# Redesigning a minibinder against a NUDIX domain-containing protein

The target is a NUDIX domain-containing protein from Actinomycetes.

Target sequence: MAMSTIAEFAGVEAPGYPTGRTVVAVVVEWREKIALLKRSQSLHHDRGRWHCVTGFVETDATPREQALRELFEETGLDRADVIDLRQGSQLVLNDDSGAPWVVHTFTAVTSRRRLTLDWEHESYRWTAPAKTPRFANRVSWLDPVLEATGHLAR

Starting minibinder: MTIDDLLDRADDAIDDEISESFLRAYSNEIIRAIEAGEDSDDARDAIEQLIQFAREYKRRQEAKR

Backbone model:
């Protein structure tokens, strides 16, 4: 499966990466709902589509540390807001060129529902995971991430 | 209804559900909750959601012209 959104988001890889690219995907959970973030109309790819928190794992961070960085940058949730950070199954997804991307998946349980979105996102929704199919314009890789974190059944 | 109930029922609204009557009903429920003494932080959450709904509604109406 080609994941053009992941390729765009990953940007230019630092020299020396031996295989595909490494990213985090974080499903934010409040009570029994998950946050879907709507990508800004100003972005190059997947404009106006729903997805979750994502980011490239930097060389100076573990995937877990990167997940916390991306949470803060994209939603304003800091360490005090995150009640629990659970790791889901790892995914390997191929981009349009066939290069493998390693996706470290997480669930971040937050104590609050109010998010402060960055410039890359224009709105958000809280939805029961079973209702995500109603969001027909979601990115193609979202369902695999929801499965990997246990929010959707395989 | 309470703000928690309002958000629980409307937090996942999609385009087809967000009409003028939806926005009016949603704002009326916020007003009712404030008059009933609901917490101001909860009301702020609902107001911010209303603003998002209204912006998205306006965008869709402009695209139809």
């Amino acid at each position: 499966m080609a994941m053009s959104t992941i390729a765009e988001f990953a940007g230019v890889e630092a020299p020396g990466y031996p295989t595909g690219r490494t990213v985090v995907a974080v499903v934010v959970e409040w009570r029994e709902k998950i946050a879907l973030l709507k990508r800004s109309q100003s972005l190059h790819h997947d404009r106006g589509r729903w997805h979750c928190v994502t980011g490239f794992v930097e060389t100076d961070a573990t995937p877990r540390e990167q997940a916390l960085r991306e949470l803060f940058e994209e939603t304003g949730l800091d360490r005090a807001d995150v009640i629990d950070l659970r790791q889901g199954s790892q995914l390997v997804l191929n981009d349009d060129s066939g290069a493998p991307w390693v996706v470290h998946t997480f669930t971040a349980v937050t104590s609050r529902r109010r998010l402060t979105l960055d410039w890359e996102h224009e709105s958000y929704r809280w939805t029961a995971p079973a209702k995500t199919p109603r969001f027909a314009n979601r990115v193609s890789w979202l369902d695999p991430v929801l499965e990997a974190t246990g929010h959707l059944a395989r | 209804m309470t703000i928690d109930d309002l958000l629980d029922r409307a937090d996942d609204a999609i385009d087809d559900e967000i009409s003028e009557s939806f926005l009016r009903a949603y704002s009326n429920e916020i007003i009712r909750a404030i008059e009933a003494g609901e917490d101001s932080d909860d009301a702020r959450d609902a107001i911010e959601q209303l603003i998002q709904f209204a912006r998205e509604y306006k965008r869709r109406q402009e695209a139809k012209r």

Every structure and outcome here comes from computational prediction, not measurement.

## 1. A13K/F53Y

The binder's loop residue A13 makes a backbone hydrogen bond with the target's R125, and F53, in helix 3, rests against the same arginine. This candidate is predicted to preserve affinity, so the starting design remains the running best. K13 and Y53 keep both contacts, probably because a backbone bond needs no particular side chain and tyrosine retains the aromatic ring.

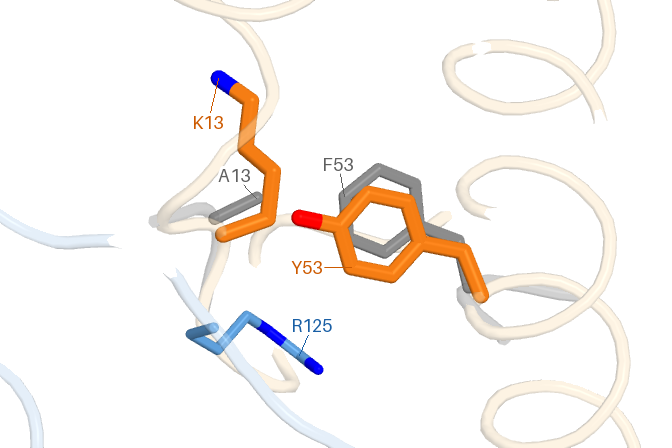
A13K/F53Y beside the target's R125, with old side chains gray, new ones orange and target residues blue. Here and below, any dashes link polar atoms that lie close in one sampled model; some don't hold up in repeat predictions, and the text doesn't count them.

## 2. D8R/F22K

D8, in binder helix 1, forms a salt bridge with the target's K33; F22, in helix 2, has no lasting target contact. The modelled interaction suffers greatly, and the pair is dropped. No reliable binding arrangement emerges. Arginine may repel K33, or losing the hydrophobic F22 may unsettle the binder's fold.

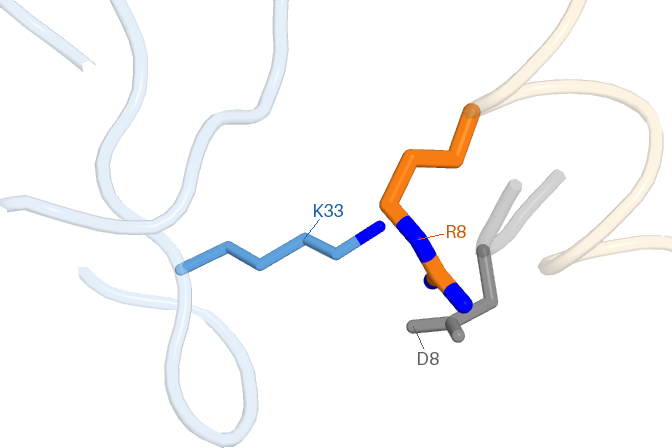
D8R, overlaid on the earlier pose, near the target's K33.

## 3. L7Y/R44E

L7, in helix 1, leans on the target's R113, while R44, in helix 3, lies against the target's R114 despite their like charges. With these replacements, the binder is expected to bind far less avidly, and neither is kept. Its placement becomes uncertain. Glutamate ought to complement R114, so tyrosine's bulk is a plausible but unproven culprit.

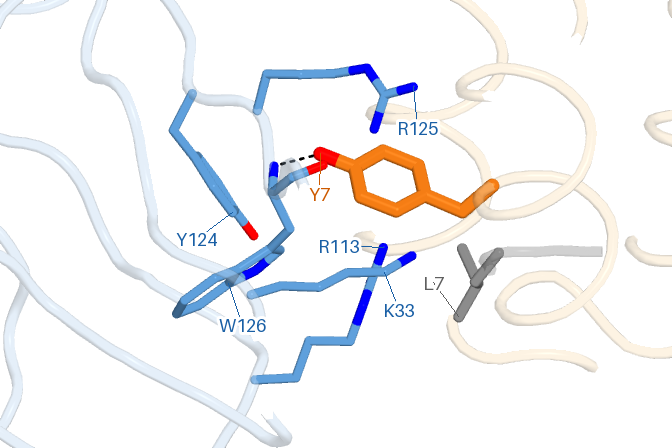
L7Y among the target's K33, R113 and W126.

## 4. D8Y/D11I

Both helix 1 aspartates pair with the target's K33, and D11 also bridges to R113 and touches W126. The candidate is predicted to reduce affinity and is set aside. The binder docks differently, with Y8 against the target's W30, R31 and K33, and I11 against W30, K33 and W126. Packing apparently cannot substitute for charge pairing here.

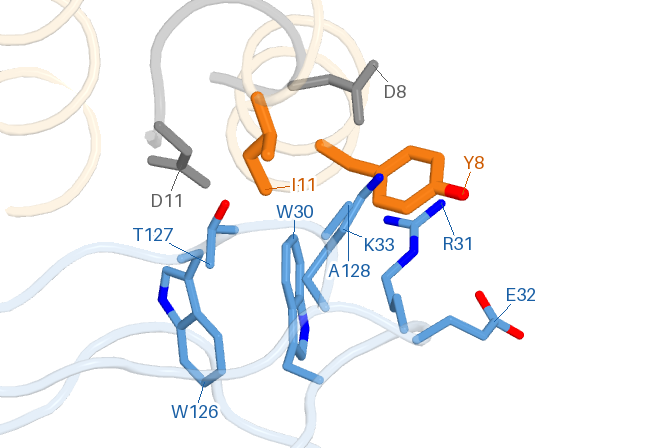
D8Y/D11I near the target's W30, R31, K33 and W126.

## 5. A13M/E48R

A13 bonds through its backbone to the target's R125, and E48, in helix 3, only grazes the target's R114. The computed interaction suffers badly, so the running best stands. The binder shifts, neither new residue holds a contact, and the bridges from D11 and D12 to the target's K33 and K131 disappear. Added positive charge facing a basic surface may be responsible.

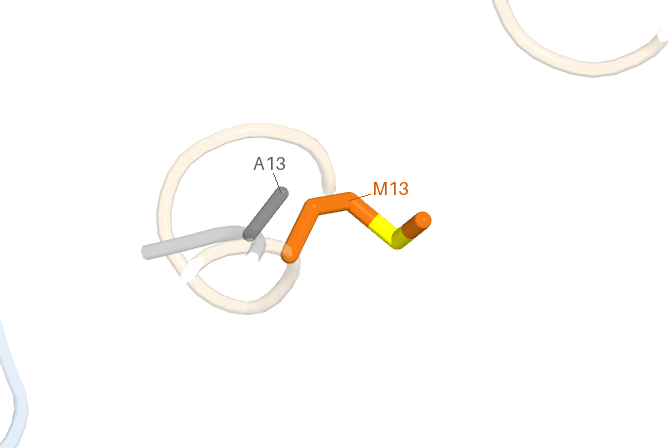
A13M, with the old binder overlaid on the new pose and no target residue near enough to draw.

## 6. L7M/Q49S

L7 sits against the target's R113, and Q49, in helix 3, brushes its R113, Y124 and R125. This variant is expected to bind less avidly and is discarded. M7 still meets R113, but S49 loses touch with the target, and the binder's D12 lets go of T127 and its bridge to R134. Serine may be too short here.

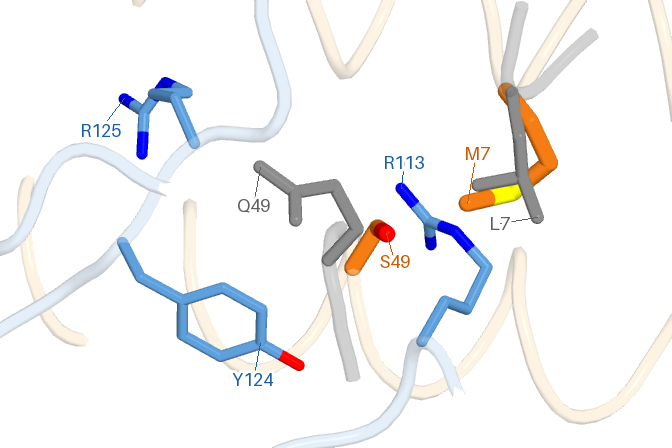
L7M/Q49S near the target's R113, Y124 and R125.

## 7. Q49E/Q52M

Q49 makes only glancing contact, whereas Q52, also in helix 3, lies against the target's S123 and Y124 and hydrogen-bonds to the Y124 backbone. Predicted affinity falls, and the pair is not retained. E49 gains a salt bridge to the target's R113, but M52 merely touches Y124. Losing glutamine's hydrogen bond may outweigh the new charge pair.

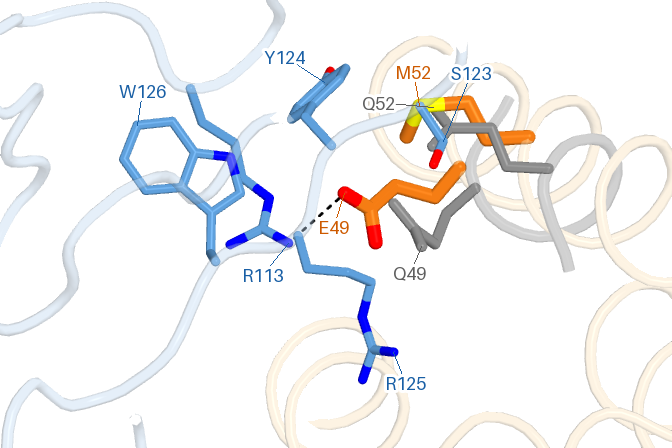
Q49E/Q52M beside the target's R113, S123 and Y124.

## 8. D8E/D12Q

D8 pairs with the target's K33. D12, in helix 1, bridges to the target's K131 and R134, makes a backbone bond with R134, and touches T127 and F135. The modelled interaction suffers severely, leaving the running best unchanged. E8 keeps its bridge, while Q12 retains the backbone bond and hydrogen-bonds to T127 but cannot form salt bridges. That missing charge is the likelier cause.

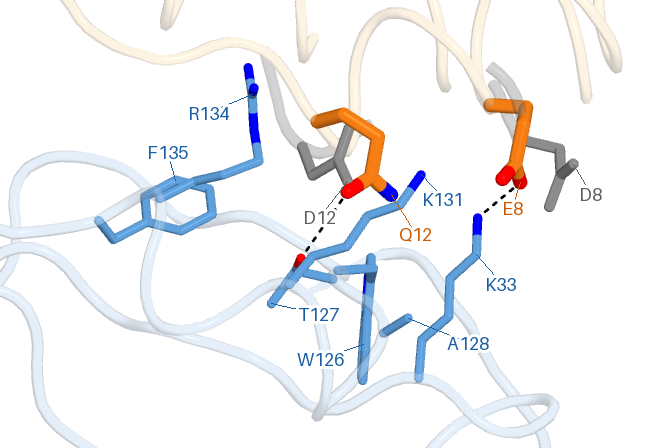
D8E/D12Q near the target's K33, T127, K131 and R134.

## 9. L7W/R44K

L7 and R44 rest on the target's R113 and R114, respectively. The variant is expected to bind much less avidly and is dropped. No dependable docking is found. Lysine preserves the charge at 44, so suspicion falls on tryptophan, a bulky aromatic like the tyrosine in candidate 3.

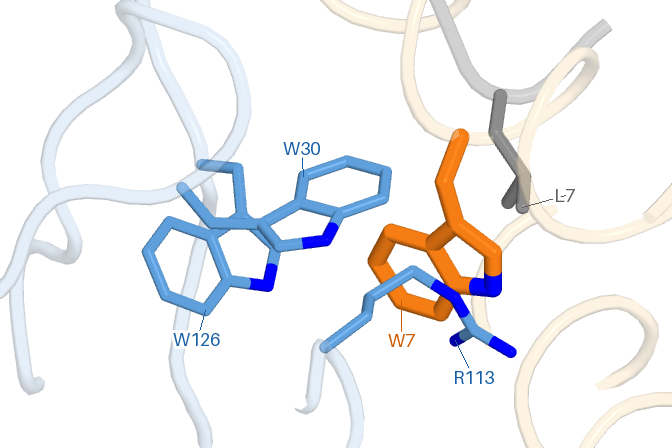
L7W among the target's W30, R113 and W126.

## 10. D12E/A13R

D12 bridges to the target's K131 and R134, and A13 bonds to its R125. The pair is predicted to reduce affinity and is not carried forward. E12 keeps the K131 bridge but loses the R134 bridge and the packing on T127 and F135; R13 keeps the backbone bond. Glutamate may fit less neatly, though arginine could also contribute.

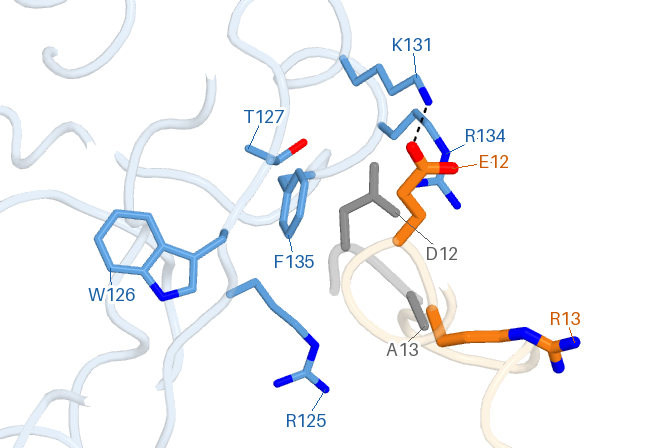
D12E/A13R near the target's R125, K131 and R134.

## 11. I14V/E17Y

In the binder's loop, I14 nestles against the target's R134 and F135, and E17 bridges to R134. The computed interaction suffers heavily, and both replacements are discarded. The binder has no trustworthy placement, leaving no contacts to explain the result. Valine may be too small, or tyrosine may disturb the loop.

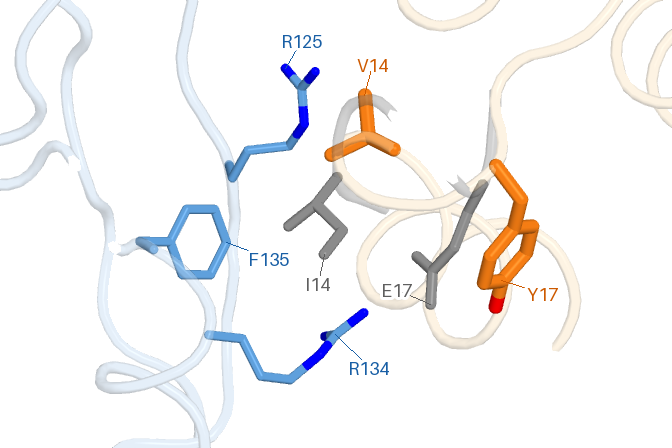
I14V/E17Y, overlaid on the earlier pose, near the target's R134 and F135.

## 12. D11N/R44K

D11 bridges to the target's K33 and R113, and R44 lies on its R114. This variant is expected to bind far less avidly, so the starting design still leads. N11 touches the target's W126 and bonds to its backbone but loses the salt bridges, while K44 scarcely reaches R114. Asparagine resembles aspartate in shape, suggesting that charge matters at 11.

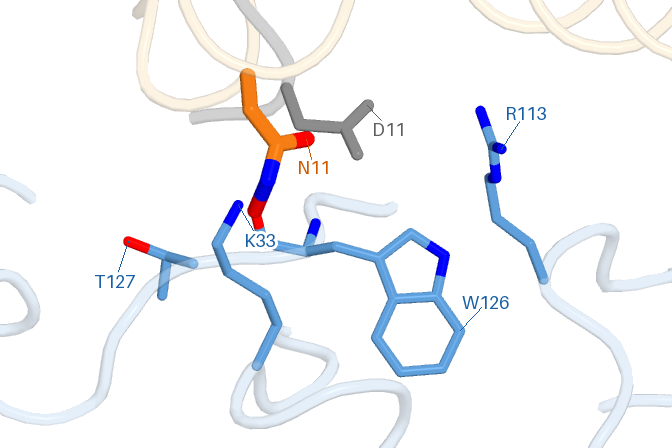
D11N among the target's K33, R113 and W126.

## 13. A13R/E17K

A13 bonds to the target's R125, and E17 pairs with its R134. Predicted affinity declines, and the candidate is set aside. R13 keeps its backbone bond, but K17 makes no lasting contact, and the binder's D12 loses its backbone bond to R134. A more positive loop probably suits these arginines poorly.

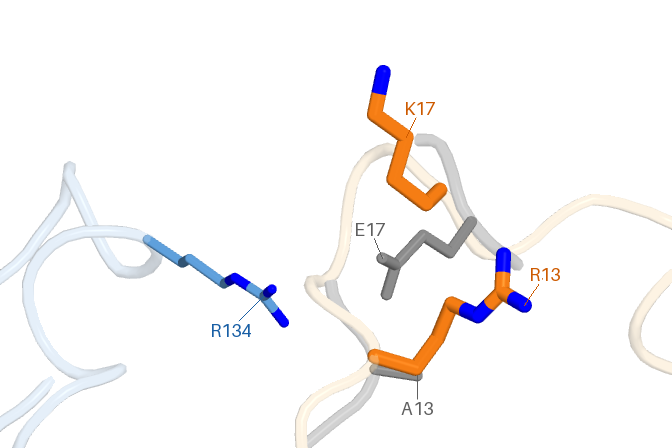
A13R/E17K near the target's R134.

## 14. I14L/D41E

I14 touches the target's R134 and F135, while D41, in helix 3, hardly reaches its R114. The modelled interaction benefits, and this candidate becomes the running best. L14 stays against R134, and E41 gains a salt bridge and a backbone bond with R114. The binder's A10 and D11 add backbone bonds to the target's R125, although D12 and E17 lose their R134 bridges. Glutamate's longer reach may help, but neither replacement is tested alone.

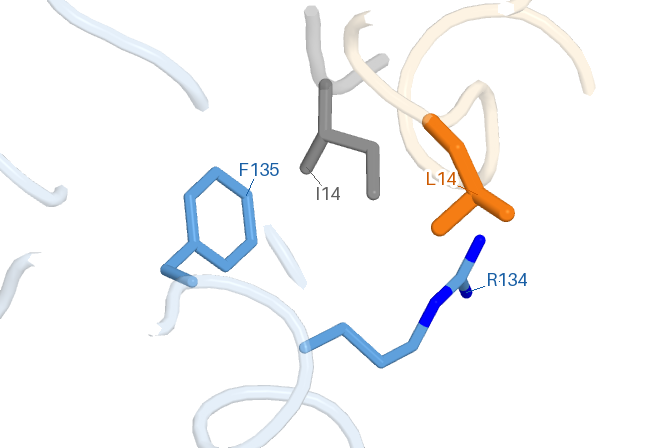
I14L beside the target's R134 and F135.

## 15. D11Y/D12Q

In the new running best, D11 bridges to the target's K33 and R113, and D12 to its K131. With these replacements, the binder is expected to bind far less avidly, and they are dropped. No convincing complex forms. Removing both charges likely strips away central anchors, consistent with candidates 8 and 12.

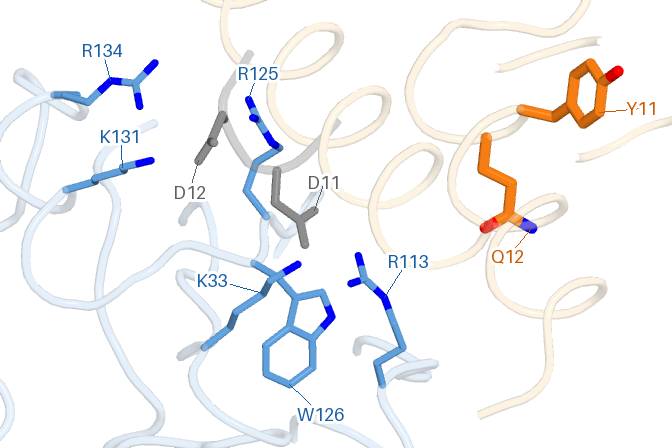
D11Y/D12Q, overlaid on the earlier pose, near the target's K33, R113 and K131.

## 16. D15E/R44K

The binder's loop residue D15 pairs with the target's R125, and R44 sits against the like-charged R114. The candidate is predicted to enhance affinity and becomes the running best. E15 bridges to the target's K38 instead, and K44 lies against R114, perhaps with less repulsion. R44K also appears in candidates 9 and 12, so its effect may depend on its partner; credit cannot be divided.

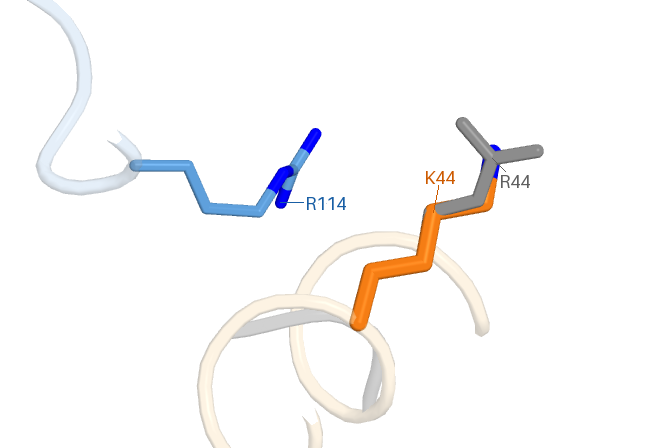
R44K beside the target's R114.

## What this target wants

The best design carries I14L/D15E/D41E/R44K, with a confidently modelled interface and much stronger predicted binding than the start.

Final sequence: MTIDDLLDRADDALEDEISESFLRAYSNEIIRAIEAGEDSEDAKDAIEQLIQFAREYKRRQEAKR

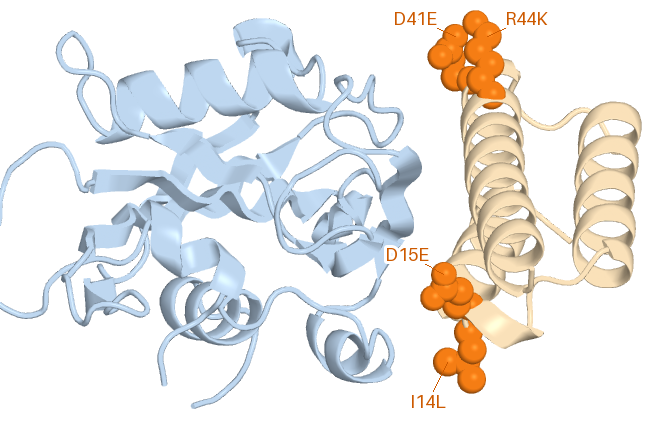
The final complex, with the target pale blue, the binder pale orange and the changed side chains as orange spheres.

The predictions favor an acidic binder face against this basic surface. In helix 1, D4 pairs with the target's R31, D8 with K33, D11 with K33 and R113, and D12 with K131. In the loop, E15 reaches the target's K38, leucine at 14 packs against R134, and the backbone around 10 to 13 holds R125.

Along helix 3, they favor acids at 41 and 45 for the target's R114, and at 56 for K38. Q52 bonds to the target's Y124 backbone, an aromatic at 53 covers R125, and R59 meets the acidic E122.

They disfavor bulky aromatics at binder position 7, loss of charge at 11 or 12, and basic residues at 8, 17 or 48. Because every candidate changes two positions, each preference remains an inference.